Sequence changes in a minibinder against a CHAD domain-containing protein

The binder covered a largely helical surface of a CHAD domain-containing protein from Terriglobia, where leucine, valine, methionine and phenylalanine side chains lay among charged residues. Every structure and outcome described here came from prediction rather than from experiment.

Target sequence: MHHIEWDEHAGAAANARRELPALVTEYFTHVRGLLAKDPPASKLHRVRLATKRLRYTLELFRPCYGPGLEKRMAELRQVQQLLGEVNDGVAGERLLMKAMKPSPQRARVRKFLEERAGQTARKFRKHWTEVFDAPGRERWWTGYLRREARKPGRAKA

Starting binder sequence: MSRRRRSDSRSDREELREELKEELSDLFRAFKFLMKIRKDAGKDNDDIIDLAKELKKIAKKLLNKMDKLGGGNENFSEDAEKEIKKLLKKL

Co-folded model of the target and the binder:
Amino acid sequence: MHHIEWDEHAGAAANARRELPALVTEYFTHVRGLLAKDPPASKLHRVRLATKRLRYTLELFRPCYGPGLEKRMAELRQVQQLLGEVNDGVAGERLLMKAMKPSPQRARVRKFLEERAGQTARKFRKHWTEVFDAPGRERWWTGYLRREARKPGRAKA
Amino acid sequence: MSRRRRSDSRSDREELREELKEELSDLFRAFKFLMKIRKDAGKDNDDIIDLAKELKKIAKKLLNKMDKLGGGNENFSEDAEKEIKKLLKKL
């Protein structure tokens, strides 16, 4: 999905300025592609993994940025939280159905869980469309990452 | 499968112990999940509690099986056992 091409002769700030905007563009493009297929809750794990990988990569470059990165990281953590809730529901239902013999009670709980998983997935998709990927947000990310990288410990914005 | 032999009963016990640990871990995760979603359950809350009680019974059976396999001092399960005992007290 994403790949950092390190220039071993450049400082961390130069690498961040070059690579992080491209990784964010790839992230938005990849997630839009996944969501365009209107996937069920059980198929959102790829979005969750992509979100986690981007967050960890950005954390490696924290020393090159200031509070503006923390604002962006907070929004990414919110996306990660919503996707975690979807995954927990899918995994929890799977474990319960595996552990329990069929019964009217199990069937009613399964129906409740499937309805809840649908609601949770719709909550994520609404947040993605209306907040995280709202118009201008991708540029808000890439512009910041490109312009505000500094030598470790020097960034103020 | 072919990796097993009759004369290797210690290896069979370790495999069984690992299988029970995984099964217990899955039950633990399922139980925590039920407790988490109980707040959202409304009319389904009684059914969720009934399933949680059944998971508790299964977990107790698995713990008894692990005890009968003997006390490897390696109860990695020190942390898992503490978490499971914690969950068993919630109901």

The 91-residue binder initially met the target through its first two helices. Each candidate was made from, and compared with, the best design so far, and its mutations were discarded unless it improved on that design.

The first candidate combined Lys36Phe and Glu54Asn with Ile58Val. Lys36, in the first helix, had grazed target Asp88; in the second, Glu54 had rested on target Met100 and Ile58 had brushed target Ala99. The mutant looked like a large step backward in predicted binding. No reliable pose emerged, so the loss could not be traced to any one mutation.

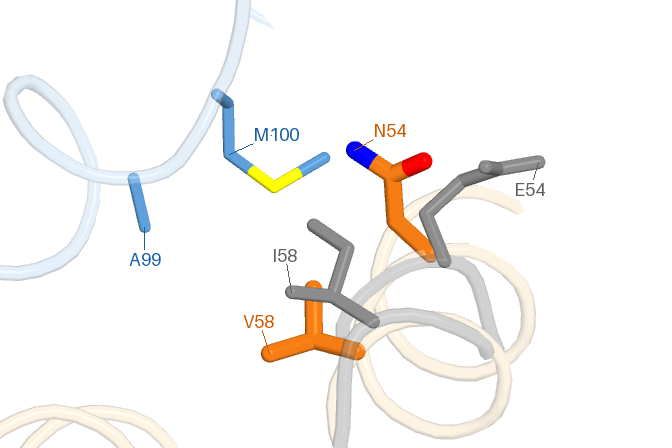
Glu54Asn and Ile58Val, overlaid on the earlier pose near target Ala99 and Met100, with old side chains in gray, new ones in orange and target residues in blue. Throughout, dashed lines are the polar contacts of just the one model drawn; the text goes by what most predictions agree on, which may be fewer bonds.

The next candidate carried Arg29Ser, Ala30Glu and Ile48Leu. Arg29 had contacted target Leu95, Ala30 target Leu96, and Ile48 target Val109 and Phe112. Under these mutations, predicted affinity fell sharply. The complex could not be modelled with confidence. Placing a carboxylate against a leucine may have been costly, although this was not tested alone.

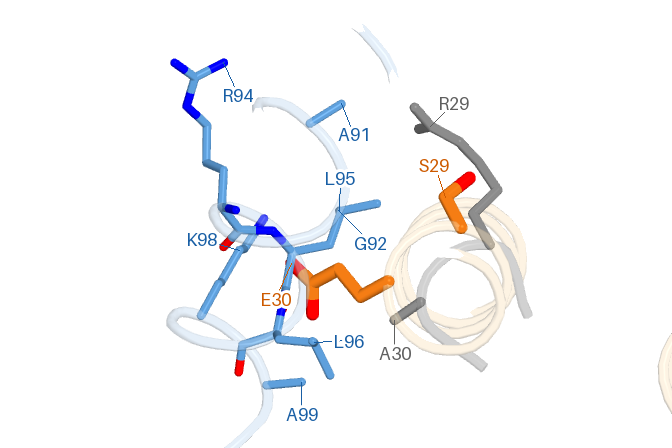
Ala30Glu and Arg29Ser, overlaid on the earlier pose near target Leu95 and Leu96.

Ser2Met altered a loop residue with no stable target contact, while Glu54Asp shortened the side chain resting on target Met100. With this pair, the binder was expected to keep about the same affinity. Asp54 still reached Met100, which suggested that a shorter acid could serve in this setting.

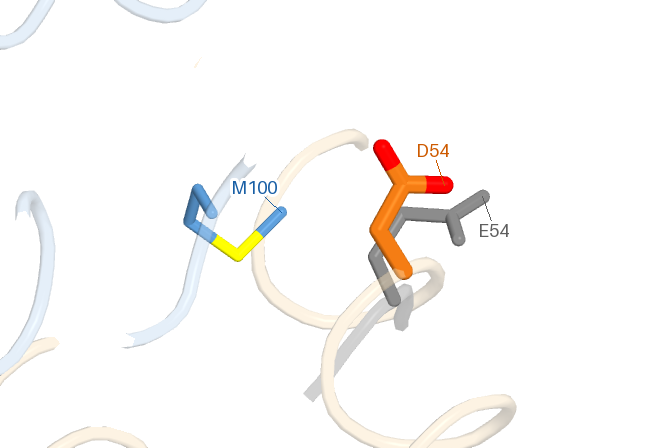
Glu54Asp beside target Met100.

Asp26Asn, Arg29Ile and Phe33Tyr all lay in the first helix. Asp26 had formed a salt bridge with target Lys98 and, like Arg29, touched target Leu95, while Phe33 had lain across target Gly89, Gly92, Leu96 and Leu113. The mutant appeared to be a major setback for predicted binding. No dependable pose was found. The removal of a salt bridge and the addition of a hydroxyl in a nonpolar site were both plausible causes.

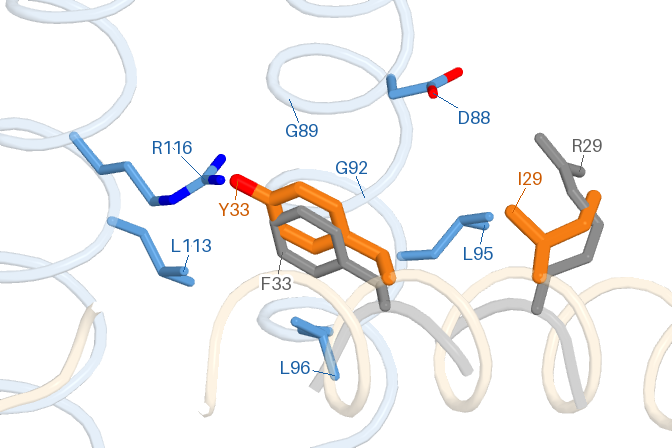
Phe33Tyr and Arg29Ile with target Gly89, Gly92, Leu95, Leu96 and Leu113.

Ala41Tyr was paired with Ile48Leu. Ala41 had only skimmed target Phe112, whereas Ile48 had fitted against both that ring and target Val109. Computed affinity went down. Tyr41 formed a hydrogen bond with target Gln119, but Leu48 retained only Phe112, and the binder shifted, separating its Leu34 from target Leu96 and its Ile37 from target Leu113. The contacts gained evidently did not repay the packing lost.

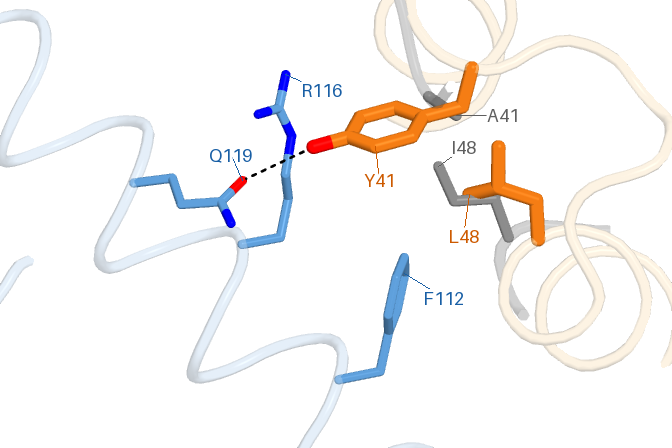
Ala41Tyr and Ile48Leu near target Phe112 and Gln119, with the old binder overlaid on the new pose.

Another candidate introduced Phe33Tyr, Ile37Tyr and Asp40Trp. Phe33 had covered the target's glycine and leucine patch, Ile37 had contacted target Phe112, Leu113 and Arg116, and Asp40 had paired with that arginine. A binder carrying these changes was predicted to bind far more weakly. It had no trustworthy pose, perhaps because the larger side chains crowded one face of the helix.

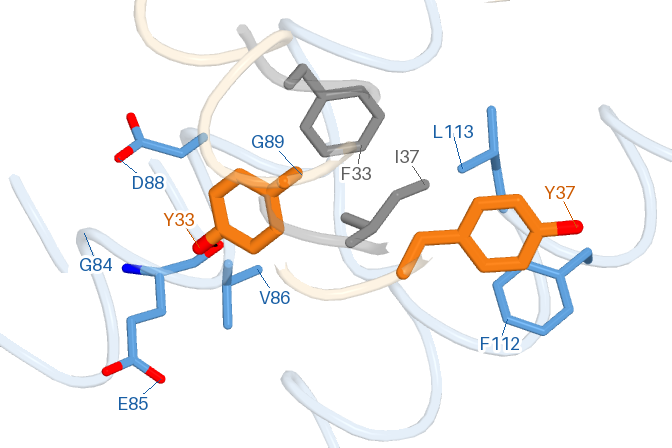
Phe33Tyr and Ile37Tyr with target Asp88, Gly89, Phe112 and Leu113.

Asp47Ile was tested with Asp67Glu and Glu81Lys. Asp47, in the second helix, had touched target Gln105 and formed a salt bridge with target Arg108; the other positions had no lasting target contact. The mutant looked like an improvement in predicted binding and became the best design so far, with all three mutations carried forward. Ile47 settled against target Val109 and Phe112. The pose shifted, bringing binder Arg29 to target Ala91 and binder Lys32 into a salt bridge with target Asp88, while binder Phe33 left target Gly92 and Leu96 and gained Arg116. Better coverage of nonpolar surface was a likely explanation, though Asp47Ile was not isolated.

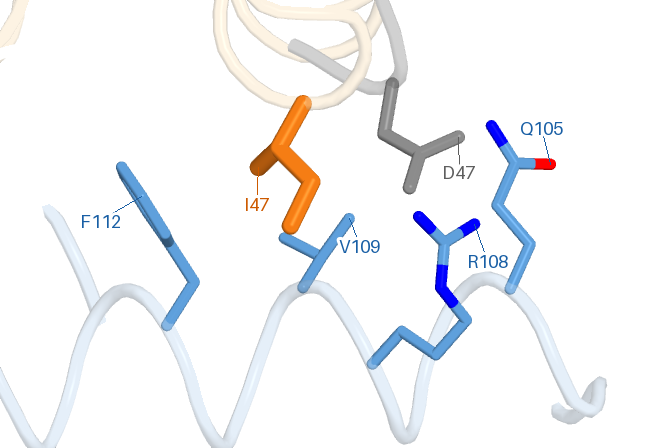
Asp47Ile with target Gln105, Arg108, Val109 and Phe112.

Arg29Lys was then combined with Lys65Leu. Arg29 now lay against target Asp88 and Ala91, forming a salt bridge with the former, while Lys65 made no regular target contact. Under these substitutions, modelled affinity held steady. Lys29 touched the same residues without the salt bridge, suggesting that this ion pair was dispensable.

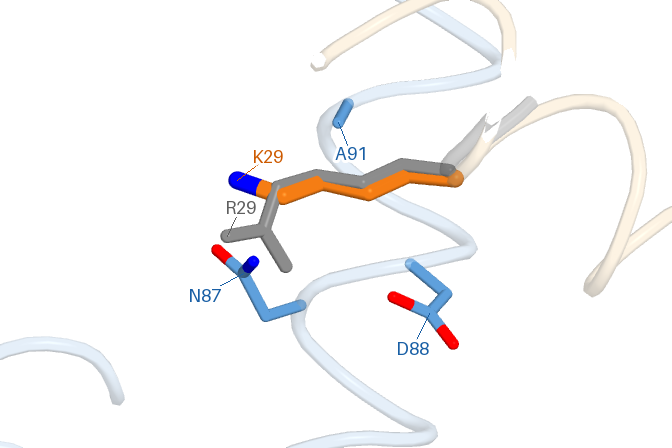
Arg29Lys with target Asp88 and Ala91.

The following candidate joined Arg29Lys to Ile47Gln, altering the side chains that met target Asp88 and Ala91 and target Val109 and Phe112, respectively. With both present, affinity was expected to drop steeply. Gln47 merely grazed target Arg108 and Phe112, and Lys29 kept only a faint contact with target Leu95. Since Arg29Lys had just been tolerated, the likelier cause was a polar amide at a site suited to hydrocarbon.

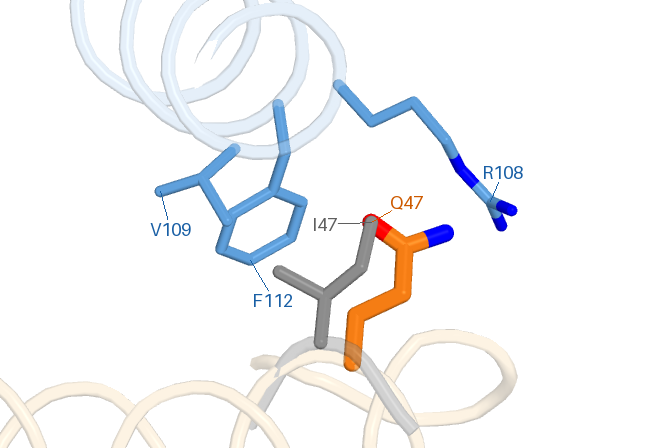
Ile47Gln with target Arg108, Val109 and Phe112.

Arg29Lys was also tried with Glu54Asp and Lys57Glu. Arg29 had engaged target Asp88 and Ala91, Glu54 had touched target Met100, and Lys57 had no consistent partner. This mutant appeared to be a step backward in predicted affinity. Asp54 hydrogen-bonded to the backbone of target Lys101, and Glu57 formed a salt bridge with its side chain. However, the binder shifted: Lys29 moved to target Leu95, Lys32 lost its bridge to target Asp88, and Phe33 left target Leu113 and Arg116. The new polar bonds may have come at the expense of the first helix's fit.

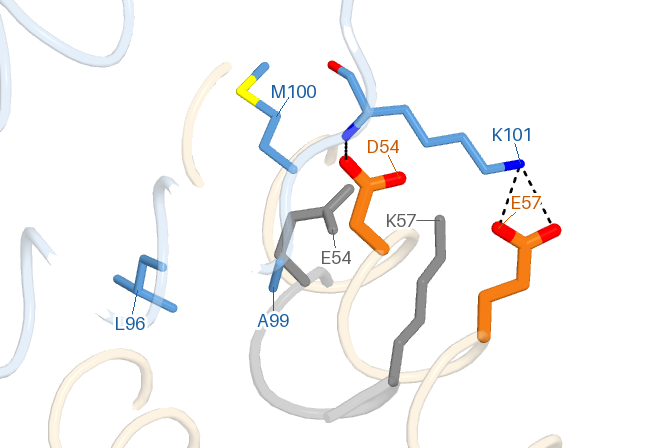
Glu54Asp and Lys57Glu with target Met100 and Lys101.

Asp50Ile and Lys61Asp both changed the second helix. Asp50 had hydrogen-bonded to target Gln105, and Lys61 had no persistent target contact. Under this pair, predicted affinity went up, and both mutations were retained in the new best design so far. Ile50 lay against Gln105, while binder Ile37 lost contact with target Phe112. An isoleucine is cheaper to shield from water than an aspartate, which might explain the gain, but a contribution from Lys61Asp could not be excluded.

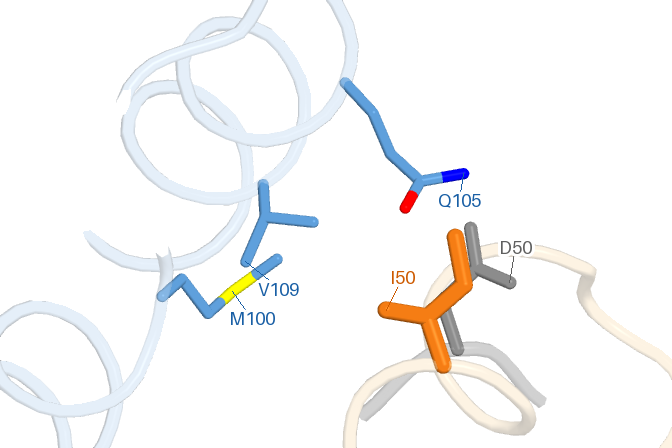
Asp50Ile with target Met100, Gln105 and Val109.

Ile37Leu was introduced with Asp46Pro. Ile37 had rested on target Arg116, and Asp46, early in the second helix, had formed a salt bridge with target Arg108. The binder carrying them was predicted to lose much of its affinity. Leu37 reached target Phe112 as well as Arg116, but Pro46 had no stable partner, and binder Phe33 lost Arg116. The missing salt bridge, the backbone constraints of proline or the altered branching at position 37 could each have contributed.

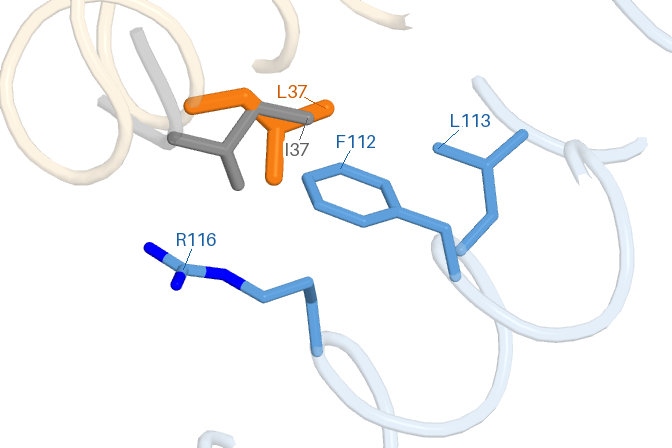
Ile37Leu with target Phe112, Leu113 and Arg116.

Glu54Asp and Lys57Glu were next examined as a pair. Glu54 had contacted target Met100, while Lys57 had remained free of the target. The mutant looked like a setback for modelled binding. Asp54 scarcely reached Met100, Glu57 found no partner, and binder Ile50 parted from target Gln105. Because Glu54Asp had been tolerated earlier, the charge reversal at position 57 or the changed background may have mattered.

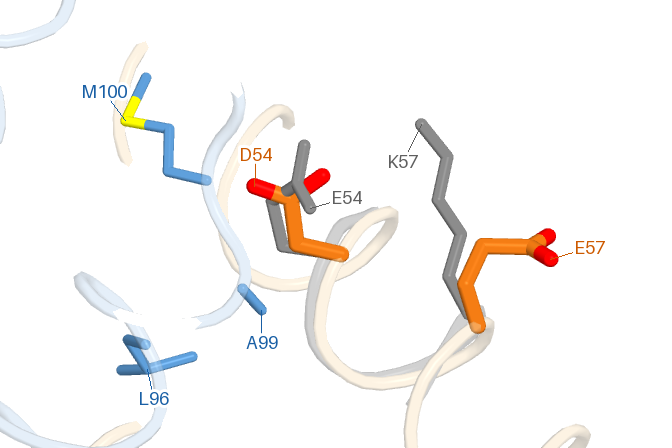
Glu54Asp and Lys57Glu with target Ala99 and Met100.

A related candidate carried Glu23Asp, Glu54Asp and Lys57Glu. Of the original residues, only Glu54 had steadily touched the target, at Met100. Under these mutations, computed affinity went down markedly. Asp54 contacted Met100 and bonded to the backbone of target Lys101, but binder Arg29 and Lys32 no longer lay against target Asp88. Asp23 had no stable target contact, so contacts did not directly explain why adding it deepened the loss.

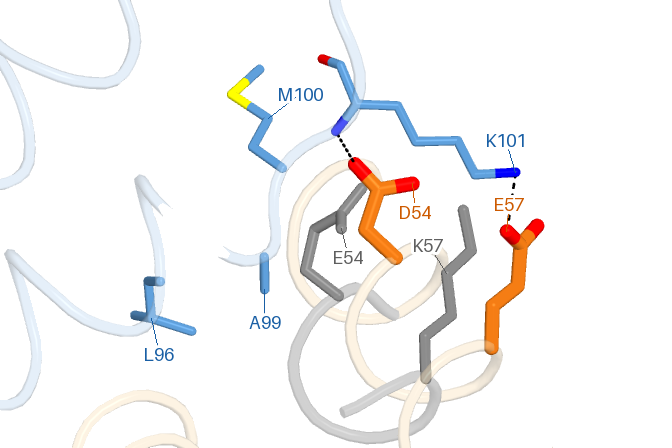
Glu54Asp and Lys57Glu with target Leu96, Met100 and Lys101.

Arg29Lys, Ile58Thr and Gly71Phe were tested together. Arg29 had met target Asp88 and Ala91, Ile58 had covered target Leu95 and Ala99, and the loop residue Gly71 had no regular partner. With these changes, affinity was expected to fall. Thr58 traded its packing for a hydrogen bond to the Ala99 backbone, Lys29 moved to Leu95, and binder Lys32 and Phe33 lost Asp88. Reduced nonpolar coverage was one possible cause, and the loss of a flexible glycine another.

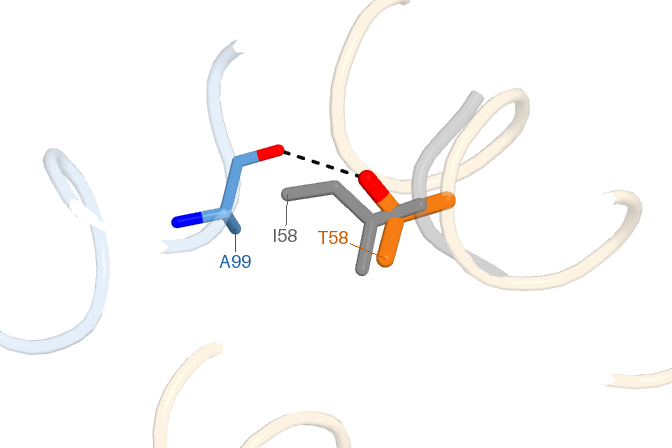
Ile58Thr near target Ala99, with the old binder overlaid on the new pose.

A further candidate contained Leu27Ala, Arg29Trp and Leu51Val. Leu27 had brushed target Leu95, Arg29 had lain on target Asp88 and Ala91, and Leu51, in the second helix, had spanned target Leu96, Val109 and Leu113. The mutant looked like a large step backward in predicted binding. Trp29 extended to target Gly92 and Leu95, but Ala27 lost contact and Val51 fell short of Leu113. Binder Lys32 also lost target Asp88, and binder Ile48 lost target Phe112. The broader contact at position 29 apparently could not offset these losses.

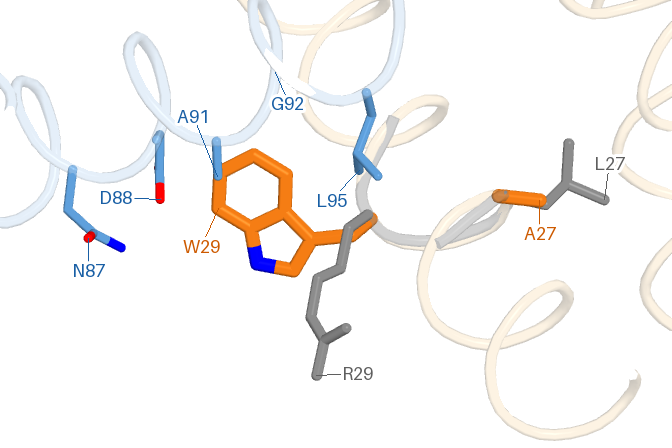
Arg29Trp and Leu27Ala near target Asp88, Ala91, Gly92 and Leu95, with the old binder overlaid on the new pose.

Leu27Trp was paired with Ile58Leu. Leu27 had made only marginal contact with target Leu95, and Ile58 had rested on Leu95 and Ala99. Under these mutations, predicted affinity was essentially unchanged. Trp27 remained marginal and Leu58 kept the same partners, so either aliphatic isomer seemed adequate at position 58.

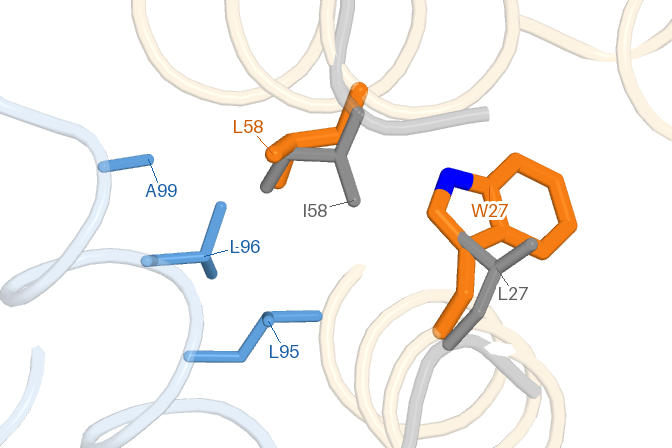
Ile58Leu and Leu27Trp with target Leu95, Leu96 and Ala99.

Lys32Tyr was combined with Ile37Leu and Ile58Thr. Lys32 had formed a salt bridge with target Asp88, Ile37 had touched target Arg116, and Ile58 had contacted target Leu95 and Ala99. A binder with these substitutions was predicted to bind more weakly. Tyr32 had no stable partner, Leu37 and Thr58 made only glancing contacts, and binder Arg29 and Phe33 withdrew from Asp88. Both the lost charge pair and looser packing probably contributed.

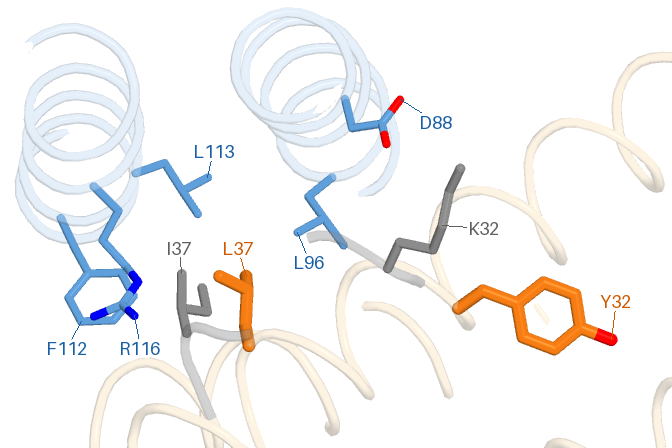
Ile37Leu and Lys32Tyr with target Asp88, Leu96, Leu113 and Arg116.

The best design overall carried Asp47Ile, Asp50Ile, Lys61Asp, Asp67Glu and Glu81Lys. Its interface was modelled with confidence, and its predicted binding was far better than that of the starting design.

Final binder sequence: MSRRRRSDSRSDREELREELKEELSDLFRAFKFLMKIRKDAGKDNDIIIILAKELKKIAKDLLNKMEKLGGGNENFSEDAKKEIKKLLKKL

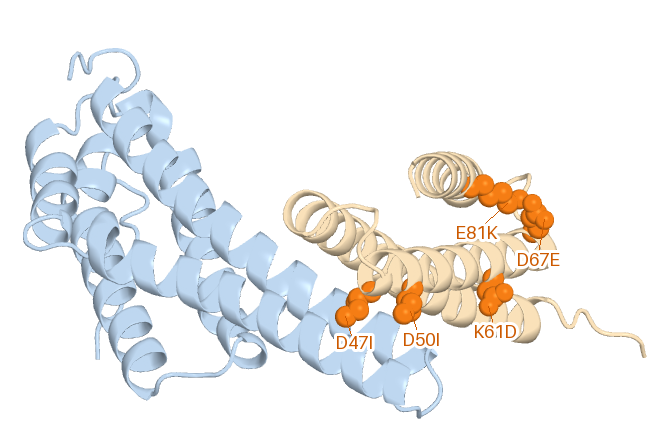
The final complex, with the target in pale blue, the binder in pale orange and side chains that differ from the start as orange spheres.

Taken together, the predictions favored a nonpolar face on the binder's second helix: Ile47 and Ile48 against target Phe112, Ile50 against target Gln105, Leu51 across target Leu96, Val109 and Leu113, Leu55 on target Leu96, and isoleucine or leucine at position 58 over target Leu95 and Ala99. On the first helix, they favored a small residue at position 30 opposite target Gly92, Phe33 over target Gly89 and Leu113, and Ile37 against target Arg116. Complementary charges bordered this core, with binder Lys32 and Lys36 facing target Asp88 and Glu85, and binder Asp26 and Asp46 facing target Arg94 and Arg108. Position 29 accepted arginine or, in one setting, lysine.

The predictions disfavored candidates with polar residues at positions 47 or 58, a shorter side chain at 51, tyrosine at 33, leucine at 37 or 48, or glutamate at 57, although each was tested only alongside other mutations. They also argued against adding peripheral hydrogen bonds or salt bridges at the cost of central packing or of the first helix's contacts with target Asp88.